# Mutations in a helical minibinder against a UPF0102 protein

The binder covers a surface where a helix, neighbouring strands and loops bring hydrophobic side chains together with charged ones. This surface belongs to the target, UPF0102 protein SAMN02745181_1387 from Verrucomicrobiales. All structures and binding outcomes here are computed, and none comes from an assay.

Target sequence: MTDRQGERIAPHEIGRMGEKMARLQLMKEGRRILYKNFRGPKGGEVDIVARDGEVLTFVEVKTRRRREGSRPLDAVTPAKQELIERGARAWLYMLKETDFLWRFDVVEVTLEEGKKPEVNVVKDFF

Starting binder, 68 residues: MSKSLREIAREFLDAVSLDSRKRQIIRAAYTEAQFEIRSIARSGLSEEEKERGKKAAEENFIRILEAL

Modelled complex:
């Protein structure tokens, strides 16, 4: 994978790129980003916490490279779901506001060399 | 039920308007029900037991809200 200057992009930078693209897409759709890379006290993780109107969204970002064909969006593994839910519960426990309901969303970012990233937002994924 | 728990919670929140105590109870009940249902879904229970558990959690949620 290379950037616009033709240089190879390290794997961890690919993940950071995907997370940035996801946040930009969510803001374009009218969400307000509240936090990125939240970590709870027991190891819970949430990539993005964002308000979608009056719904608090806990967003997992999945960044994929398009190689050897395309595949449907894979399910979030049970272990990953547990980490996300643990993080969401920690966040919700600390909330004092009474007007938020919540949901889990997934953003799939597909990267292909020489092309603009594709960003797919899937609401209420799990 | 044909409505999701989120839709039901929203309807109750709208109905109680500015009563902040009742709104907090609704939000807490929604949160507990949702996490219980997700915990059941991840359990080693049979699919039949999971469906029973989900229904029981949903019914308990409705009962709490109707008692407000």
């Amino acid at each position: 994978m290379t950037d616009r200057q033709g240089e190879r992009i390290a794997p961890h930078e690919i993940g950071r790129m995907g997370e940035k693209m996801a946040r930009l897409q969510l803001m374009k759709e009218g969400r307000r980003i509240l936090y990125k890379n939240f970590r709870g006290p027991k190891g819970g993780e949430v990539d993005i916490v964002a308000r979608d109107g009056e719904v608090l969204t806990f967003v997992e970002v999945k960044t994929r490279r398009r190689r050897e064909g395309s595949r449907p969006l894979d399910a979030v593994t049970p272990a990953k779901q547990e980490l996300i839910e643990r993080g969401a519960r920690a966040w919700l426990y600390m909330l004092k506001e009474t007007d938020f309901l919540w949901r889990f969303d997934v953003v799939e970012v597909t990267l292909e060399e020489g092309k603009k990233p594709e960003v797919n937002v899937v609401k209420d994924f799990f | 039920m044909s409505k999701s728990l989120r839709e039901i919670a929203r309807e109750f929140l709208d109905a109680v308007s500015l009563d902040s105590r009742k709104r907090q109870i609704i939000r807490a009940a929604y949160t507990e029900a949702q996490f219980e249902i997700r915990s059941i879904a991840r359990s080693g229970l049979s699919e039949e037991e999971k469906e029973r558990g989900k229904k029981a959690a949903e019914e308990n949620f409705i009962r709490i809200l109707e008692a407000l």

Binder helix 1 lies against target Leu101, while helix 2 runs across target Trp102 towards target Glu85. Residues belong to the binder unless marked as the target's.

## Arg27→Tyr

Arg27→Tyr, in helix 2, is predicted to impair binding severely. The arginine only grazes target Thr98 and Phe100, yet the mutant cannot be placed reliably on the target. Such light contacts do not explain the loss.

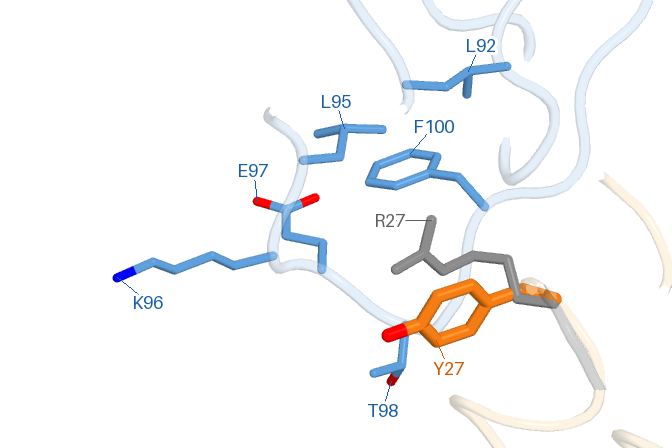
Arg27→Tyr overlaid on the earlier pose, with the old side chain gray, the new one orange and target residues, including Thr98 and Phe100, blue. Here and below, any dashes link polar atoms that lie close in one sampled model; the description keeps to bonds found in a majority of the models.

## Glu32→Tyr

Glu32→Tyr, in helix 2, is predicted to impair binding greatly. Glu32 has no stable target contact, and the mutant's placement is uncertain. Losing a charge may matter indirectly, but the contacts offer no explanation.

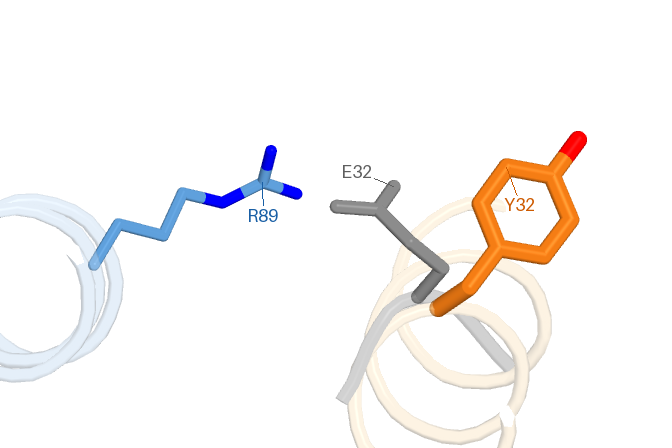
Glu32→Tyr with target Arg89.

## Arg27→Tyr and Arg38→Asn

Together, Arg27→Tyr and Arg38→Asn are predicted to impair binding sharply. Arg38, in helix 2, rests against target Glu85 and Phe104 and hydrogen-bonds to the backbone of target Phe126. Asparagine is probably too short to do the same. No dependable complex emerges, but Tyr27 alone already has that effect, so the contribution of Asn38 is unclear.

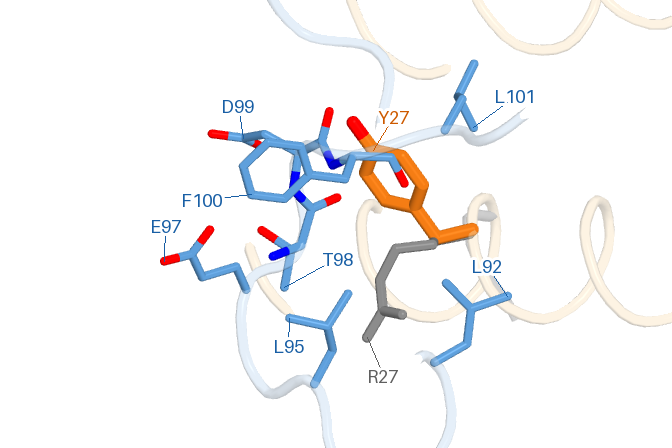
Arg27→Tyr overlaid on the earlier pose near target Thr98, Asp99 and Phe100.

## Phe35→Tyr

Phe35→Tyr is predicted to impair binding, so the starting design stays. From helix 2, Phe35 nestles among target Glu85, Arg89, Leu92 and Trp102. An added hydroxyl may be hard to accommodate in this partly hydrophobic site, although the mutant's pose is too uncertain to show it.

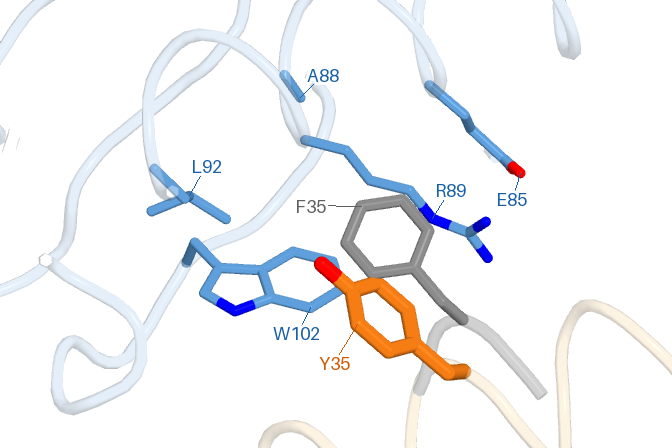
Phe35→Tyr among target Glu85, Arg89, Leu92 and Trp102.

## Asn60→Lys

Asn60→Lys, in helix 3, is predicted to improve binding and is carried forward in the best design so far. Neither side chain makes a lasting target contact, but Arg27 gains a salt bridge to target Asp99. The benefit is presumably indirect, perhaps through overall charge or lysine's greater tendency to form a helix.

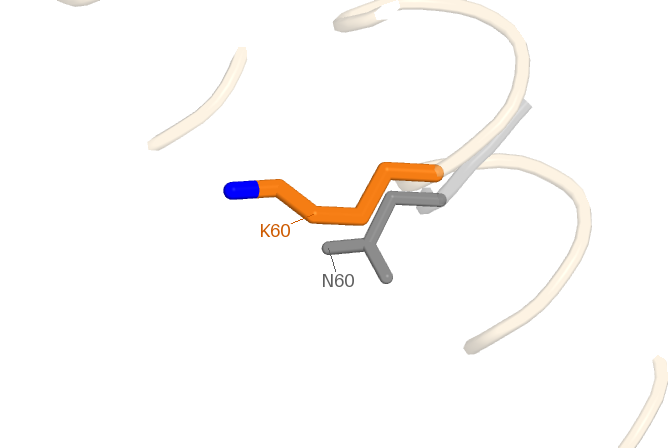
Asn60→Lys, with no target residue near enough to draw.

## Arg27→Tyr in the Lys60 design

With Lys60 present, Arg27→Tyr is predicted to impair binding severely. Here Arg27 hydrogen-bonds to the backbone of target Thr98 and pairs with target Asp99. Neutral tyrosine cannot keep that salt bridge, which may contribute to the mutant's lack of a well-defined pose.

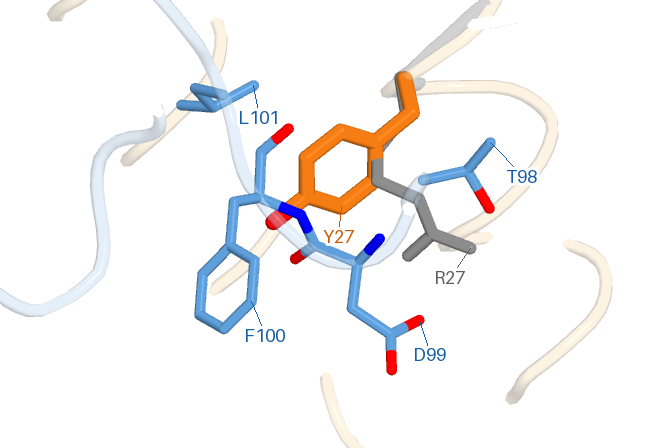
Arg27→Tyr overlaid on the earlier pose beside target Thr98 to Leu101.

## Leu13→Val

Leu13→Val, in helix 1, is predicted to impair binding greatly. Leucine touches target Leu101, whereas the shorter valine apparently cannot reach it. Arg10 also loses its contact with target Leu101 and its salt bridge to target Glu54, suggesting that the disturbance spreads along the helix.

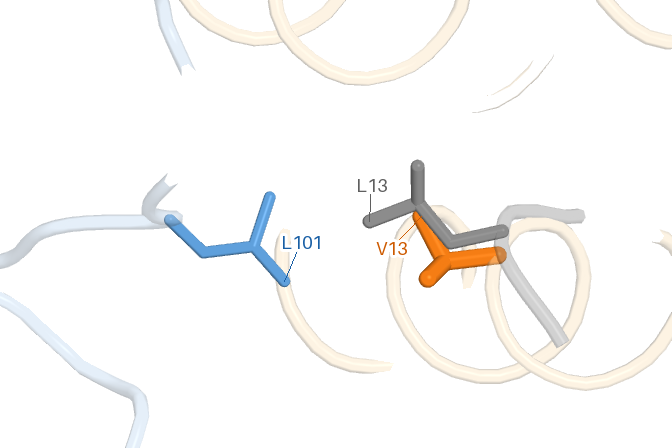
Leu13→Val with target Leu101.

## Arg6→Tyr

The helix 1 mutation Arg6→Tyr is predicted to impair binding. Arg6 lies against target Val55, Leu101 and the like-charged Arg103, and forms a salt bridge with target Asp124. Tyrosine keeps only the hydrophobic partners. The salt bridges from Arg10 to target Glu54 and from Arg27 to target Asp99 also disappear, and the ring seems to offer little in return.

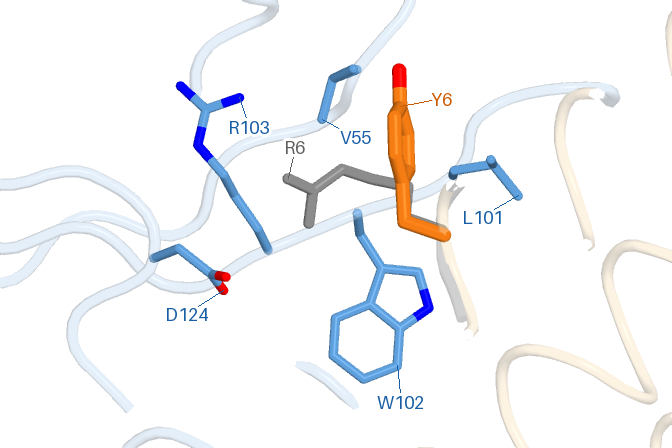
Arg6→Tyr with target Val55, Leu101, Arg103 and Asp124.

## Arg6→Glu and Ile62→Glu

Combining Arg6→Glu with Ile62→Glu is predicted to impair binding drastically, leaving no credible pose. Glu6 could repel target Asp124, arginine's former partner. Ile62 has no persistent target contact, but a charge there might destabilize helix 3. The two effects cannot be separated.

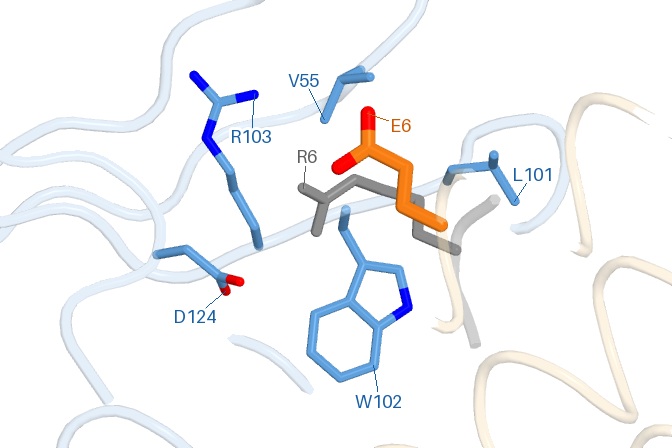
Arg6→Glu with target Leu101, Arg103 and Asp124.

## Arg38→Asp

Arg38→Asp is predicted to impair binding severely, and the mutant has no reliable placement. Aspartate lacks arginine's reach, and its side chain cannot donate the hydrogen bond to the backbone of target Phe126. It may also be repelled by target Glu85.

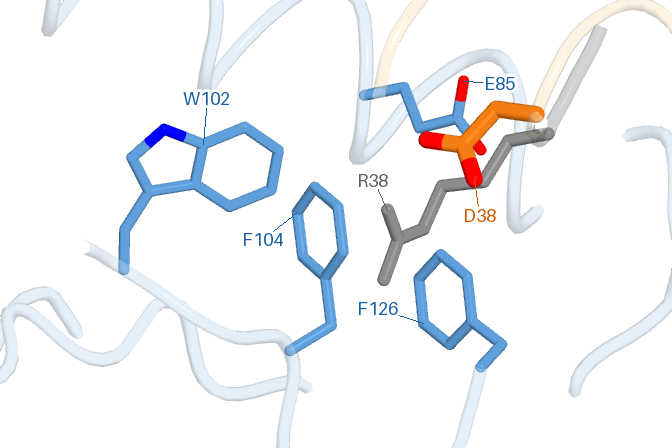
Arg38→Asp overlaid on the earlier pose near target Glu85, Phe104 and Phe126.

## Arg6→Leu and Arg27→Tyr

Together, Arg6→Leu and Arg27→Tyr are predicted to improve binding greatly, and both join Lys60 in the best design so far. Leu6 touches target Leu101, while Tyr27 lies along target Asp99, Phe100 and Leu101. Both arginines' salt bridges are gone, as is Arg10's contact with target Leu101, but position 6 no longer holds a like charge beside target Arg103.

Tyr27 is strongly unfavorable in the same design without Leu6, so context matters. The pair may enclose target Leu101 from both helices. Leu6 is not tested without Tyr27, so its effect alone is unknown.

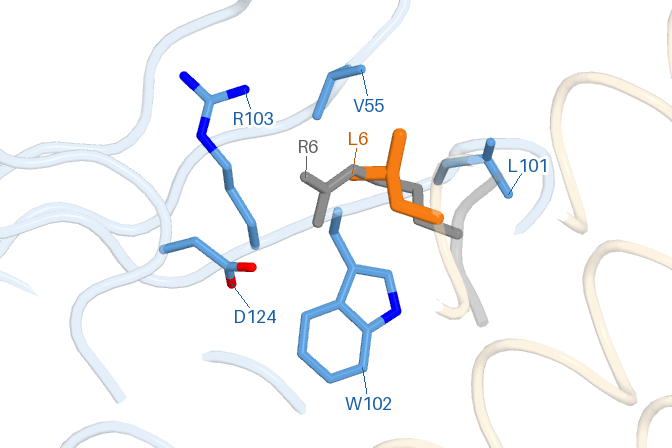
Arg6→Leu with target Val55, Leu101, Arg103 and Asp124.

## Arg38→Asn

On its own, Arg38→Asn is predicted to impair binding sharply. The arginine's contacts with target Glu85, Phe104 and Phe126 give way to an unresolved interface. Because neutral asparagine fails as aspartate does, the site probably needs arginine's length, its positive charge or both.

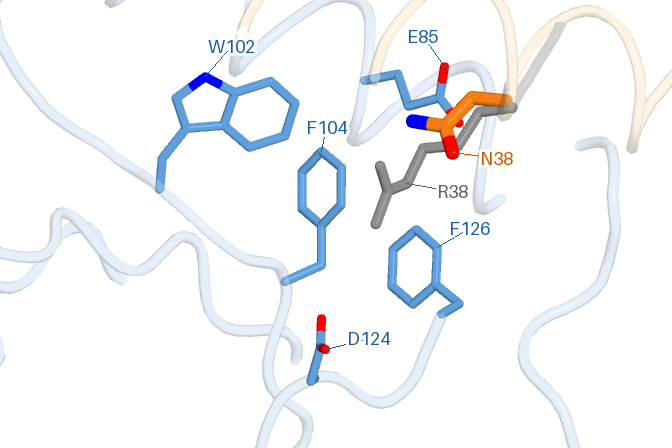
Arg38→Asn overlaid on the earlier pose near target Glu85, Phe104 and Phe126.

## Phe35→Gln

Phe35→Gln is predicted to impair binding. Glutamine still touches target Trp102 and adds a hydrogen bond to target Tyr93, but gives up target Arg89 and Leu92. Elsewhere, Leu6 leaves target Leu101, Arg38 meets target Trp102, and Arg42 approaches the like-charged target Arg89. The new hydrogen bond seems a poor exchange for phenylalanine's nonpolar packing.

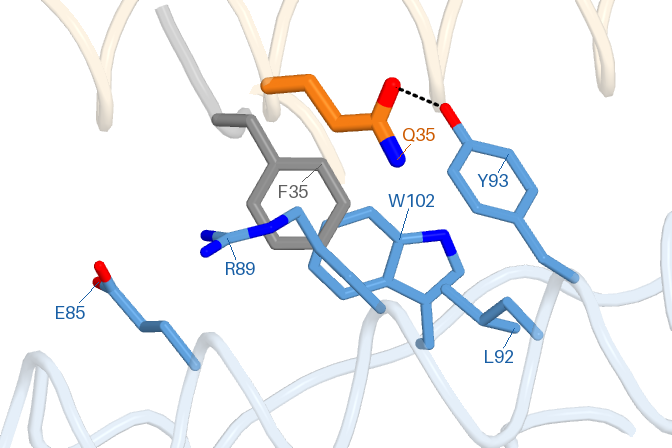
Phe35→Gln among target Arg89, Leu92, Tyr93 and Trp102.

## Tyr27→Asn and Arg42→Leu

Pairing Tyr27→Asn with Arg42→Leu is predicted to impair binding. Asn27 touches target Asp99 and hydrogen-bonds to its backbone, but misses target Phe100 and Leu101. In helix 2, Leu42 keeps contact with target Glu82 and adds target Pro78, while forfeiting the salt bridge to target Glu85. Phe35 gains contact with target Tyr93. Either mutation could account for the decline.

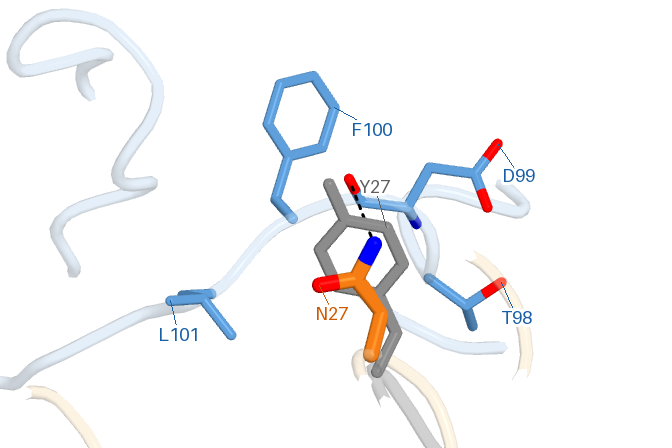
Tyr27→Asn beside target Asp99, Phe100 and Leu101.

## Leu13→Ile

Leu13→Ile is predicted to leave binding about the same, and Leu13 is retained. Both side chains reach target Leu101. Isoleucine branches near the backbone as valine does, so valine's defect is more likely its smaller size than its branching.

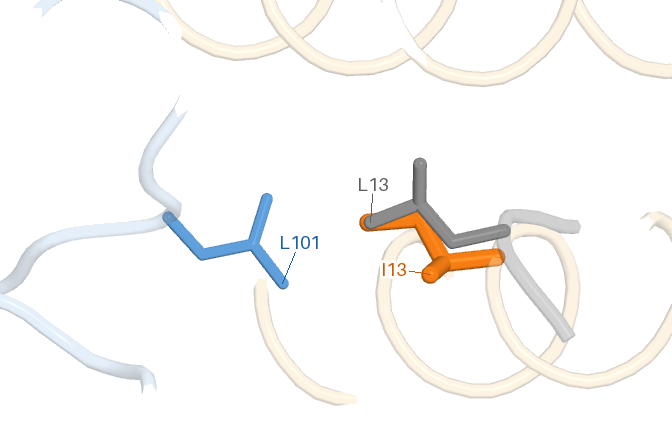
Leu13→Ile with target Leu101.

## Tyr27→Glu

Tyr27→Glu is predicted to impair binding greatly, with no trustworthy model of the complex. The mutation removes the ring that covers target Asp99, Phe100 and Leu101, and its negative charge may repel that aspartate.

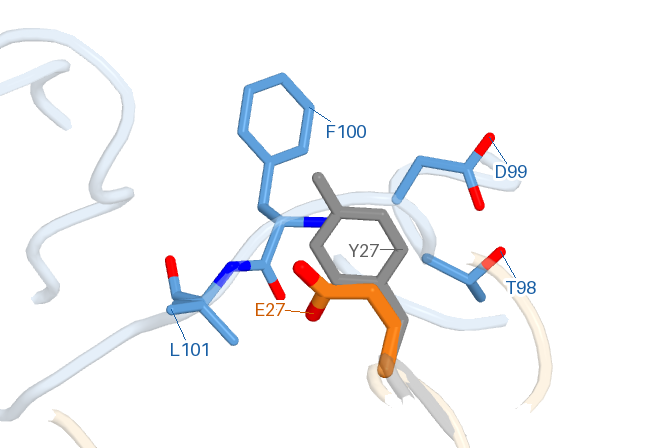
Tyr27→Glu overlaid on the earlier pose beside target Asp99, Phe100 and Leu101.

## Arg42→Tyr

Arg42→Tyr is predicted to impair binding severely. Arginine lies against target Glu82 and pairs with target Glu85, whereas the mutant's position is uncertain. A rigid, neutral ring probably suits this acidic patch less well than a flexible, positive side chain.

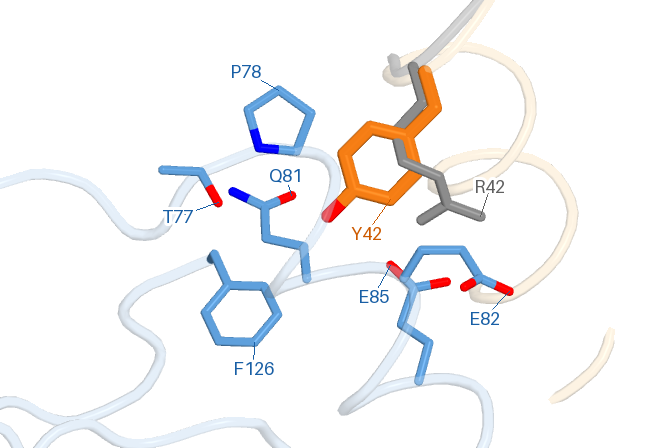
Arg42→Tyr overlaid on the earlier pose near target Pro78, Glu82 and Glu85.

## Ala9→Gly and Tyr27→Glu

Ala9→Gly with Tyr27→Glu is predicted to impair binding drastically, and no clear pose results. Glycine removes the methyl group touching target Leu101 and may loosen helix 1. Glu27 is already very damaging alone, so the cost of Gly9 is unknown.

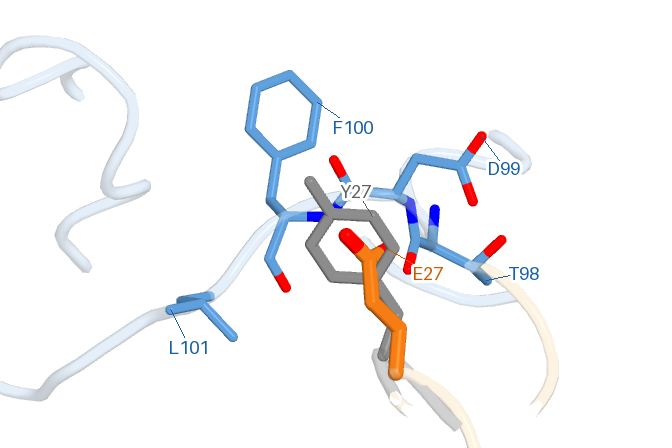
Tyr27→Glu overlaid on the earlier pose beside target Thr98 to Leu101.

## Leu6→Val and Thr31→Ile

Leu6→Val with Thr31→Ile is predicted to impair binding greatly. Val6 still touches target Leu101. In helix 2, Thr31 contacts target Tyr93 and Trp102 and hydrogen-bonds to the latter. Ile31 keeps target Tyr93 but exchanges the tryptophan for target Thr98. The lost hydrogen bond is a plausible cause, although neither mutation is tested separately.

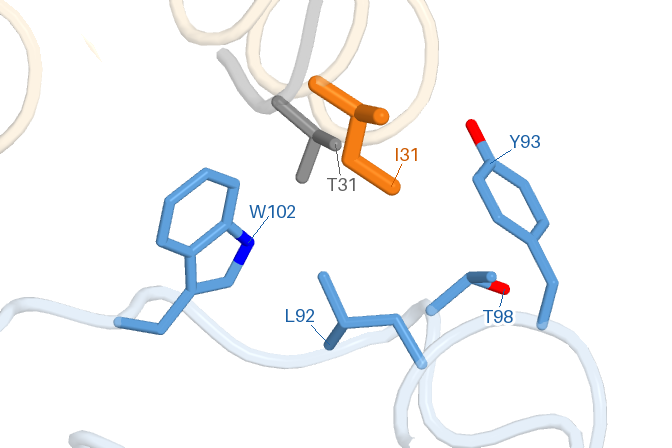
Thr31→Ile with target Tyr93, Thr98 and Trp102.

## The resulting design and the target's preferences

The best design overall carries Arg6→Leu, Arg27→Tyr and Asn60→Lys. It is predicted to bind far better than the starting binder, with a confidently modelled interface.

Final sequence: MSKSLLEIAREFLDAVSLDSRKRQIIYAAYTEAQFEIRSIARSGLSEEEKERGKKAAEEKFIRILEAL

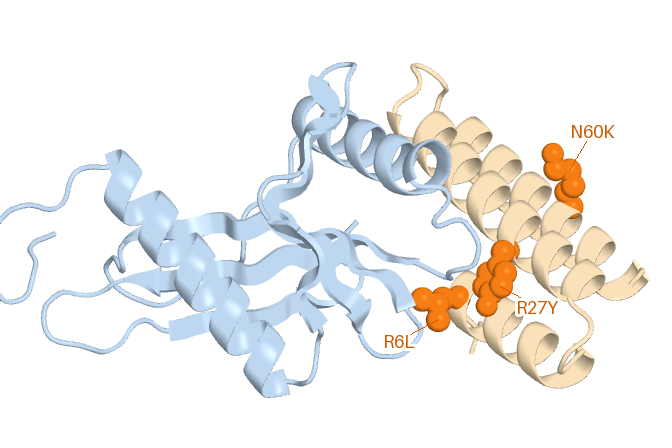
The whole final complex, with the target pale blue, the binder pale orange and side chains that differ from the start as orange spheres.

The predictions favor a hydrophobic cluster around target Leu101, formed by Leu6, Ala9, Tyr27, Tyr30 and leucine or isoleucine at position 13. Tyr27 is favored over arginine only when Leu6 accompanies it. Around target Trp102, they favor a nonpolar ring at position 35 and retain Gln34 and the hydrogen bonds from Tyr30 and Thr31, although these three are not tested individually. Near target Glu85, they favor long, positive side chains at positions 38 and 42. Lys60 appears to help from outside the interface.

The predictions disfavor valine at 13, glutamate at 27, added polarity at 35, short side chains at 38 and tyrosine at 6 or 42. They also disfavor tyrosine at 32, so a position without stable target contacts is not necessarily free to change.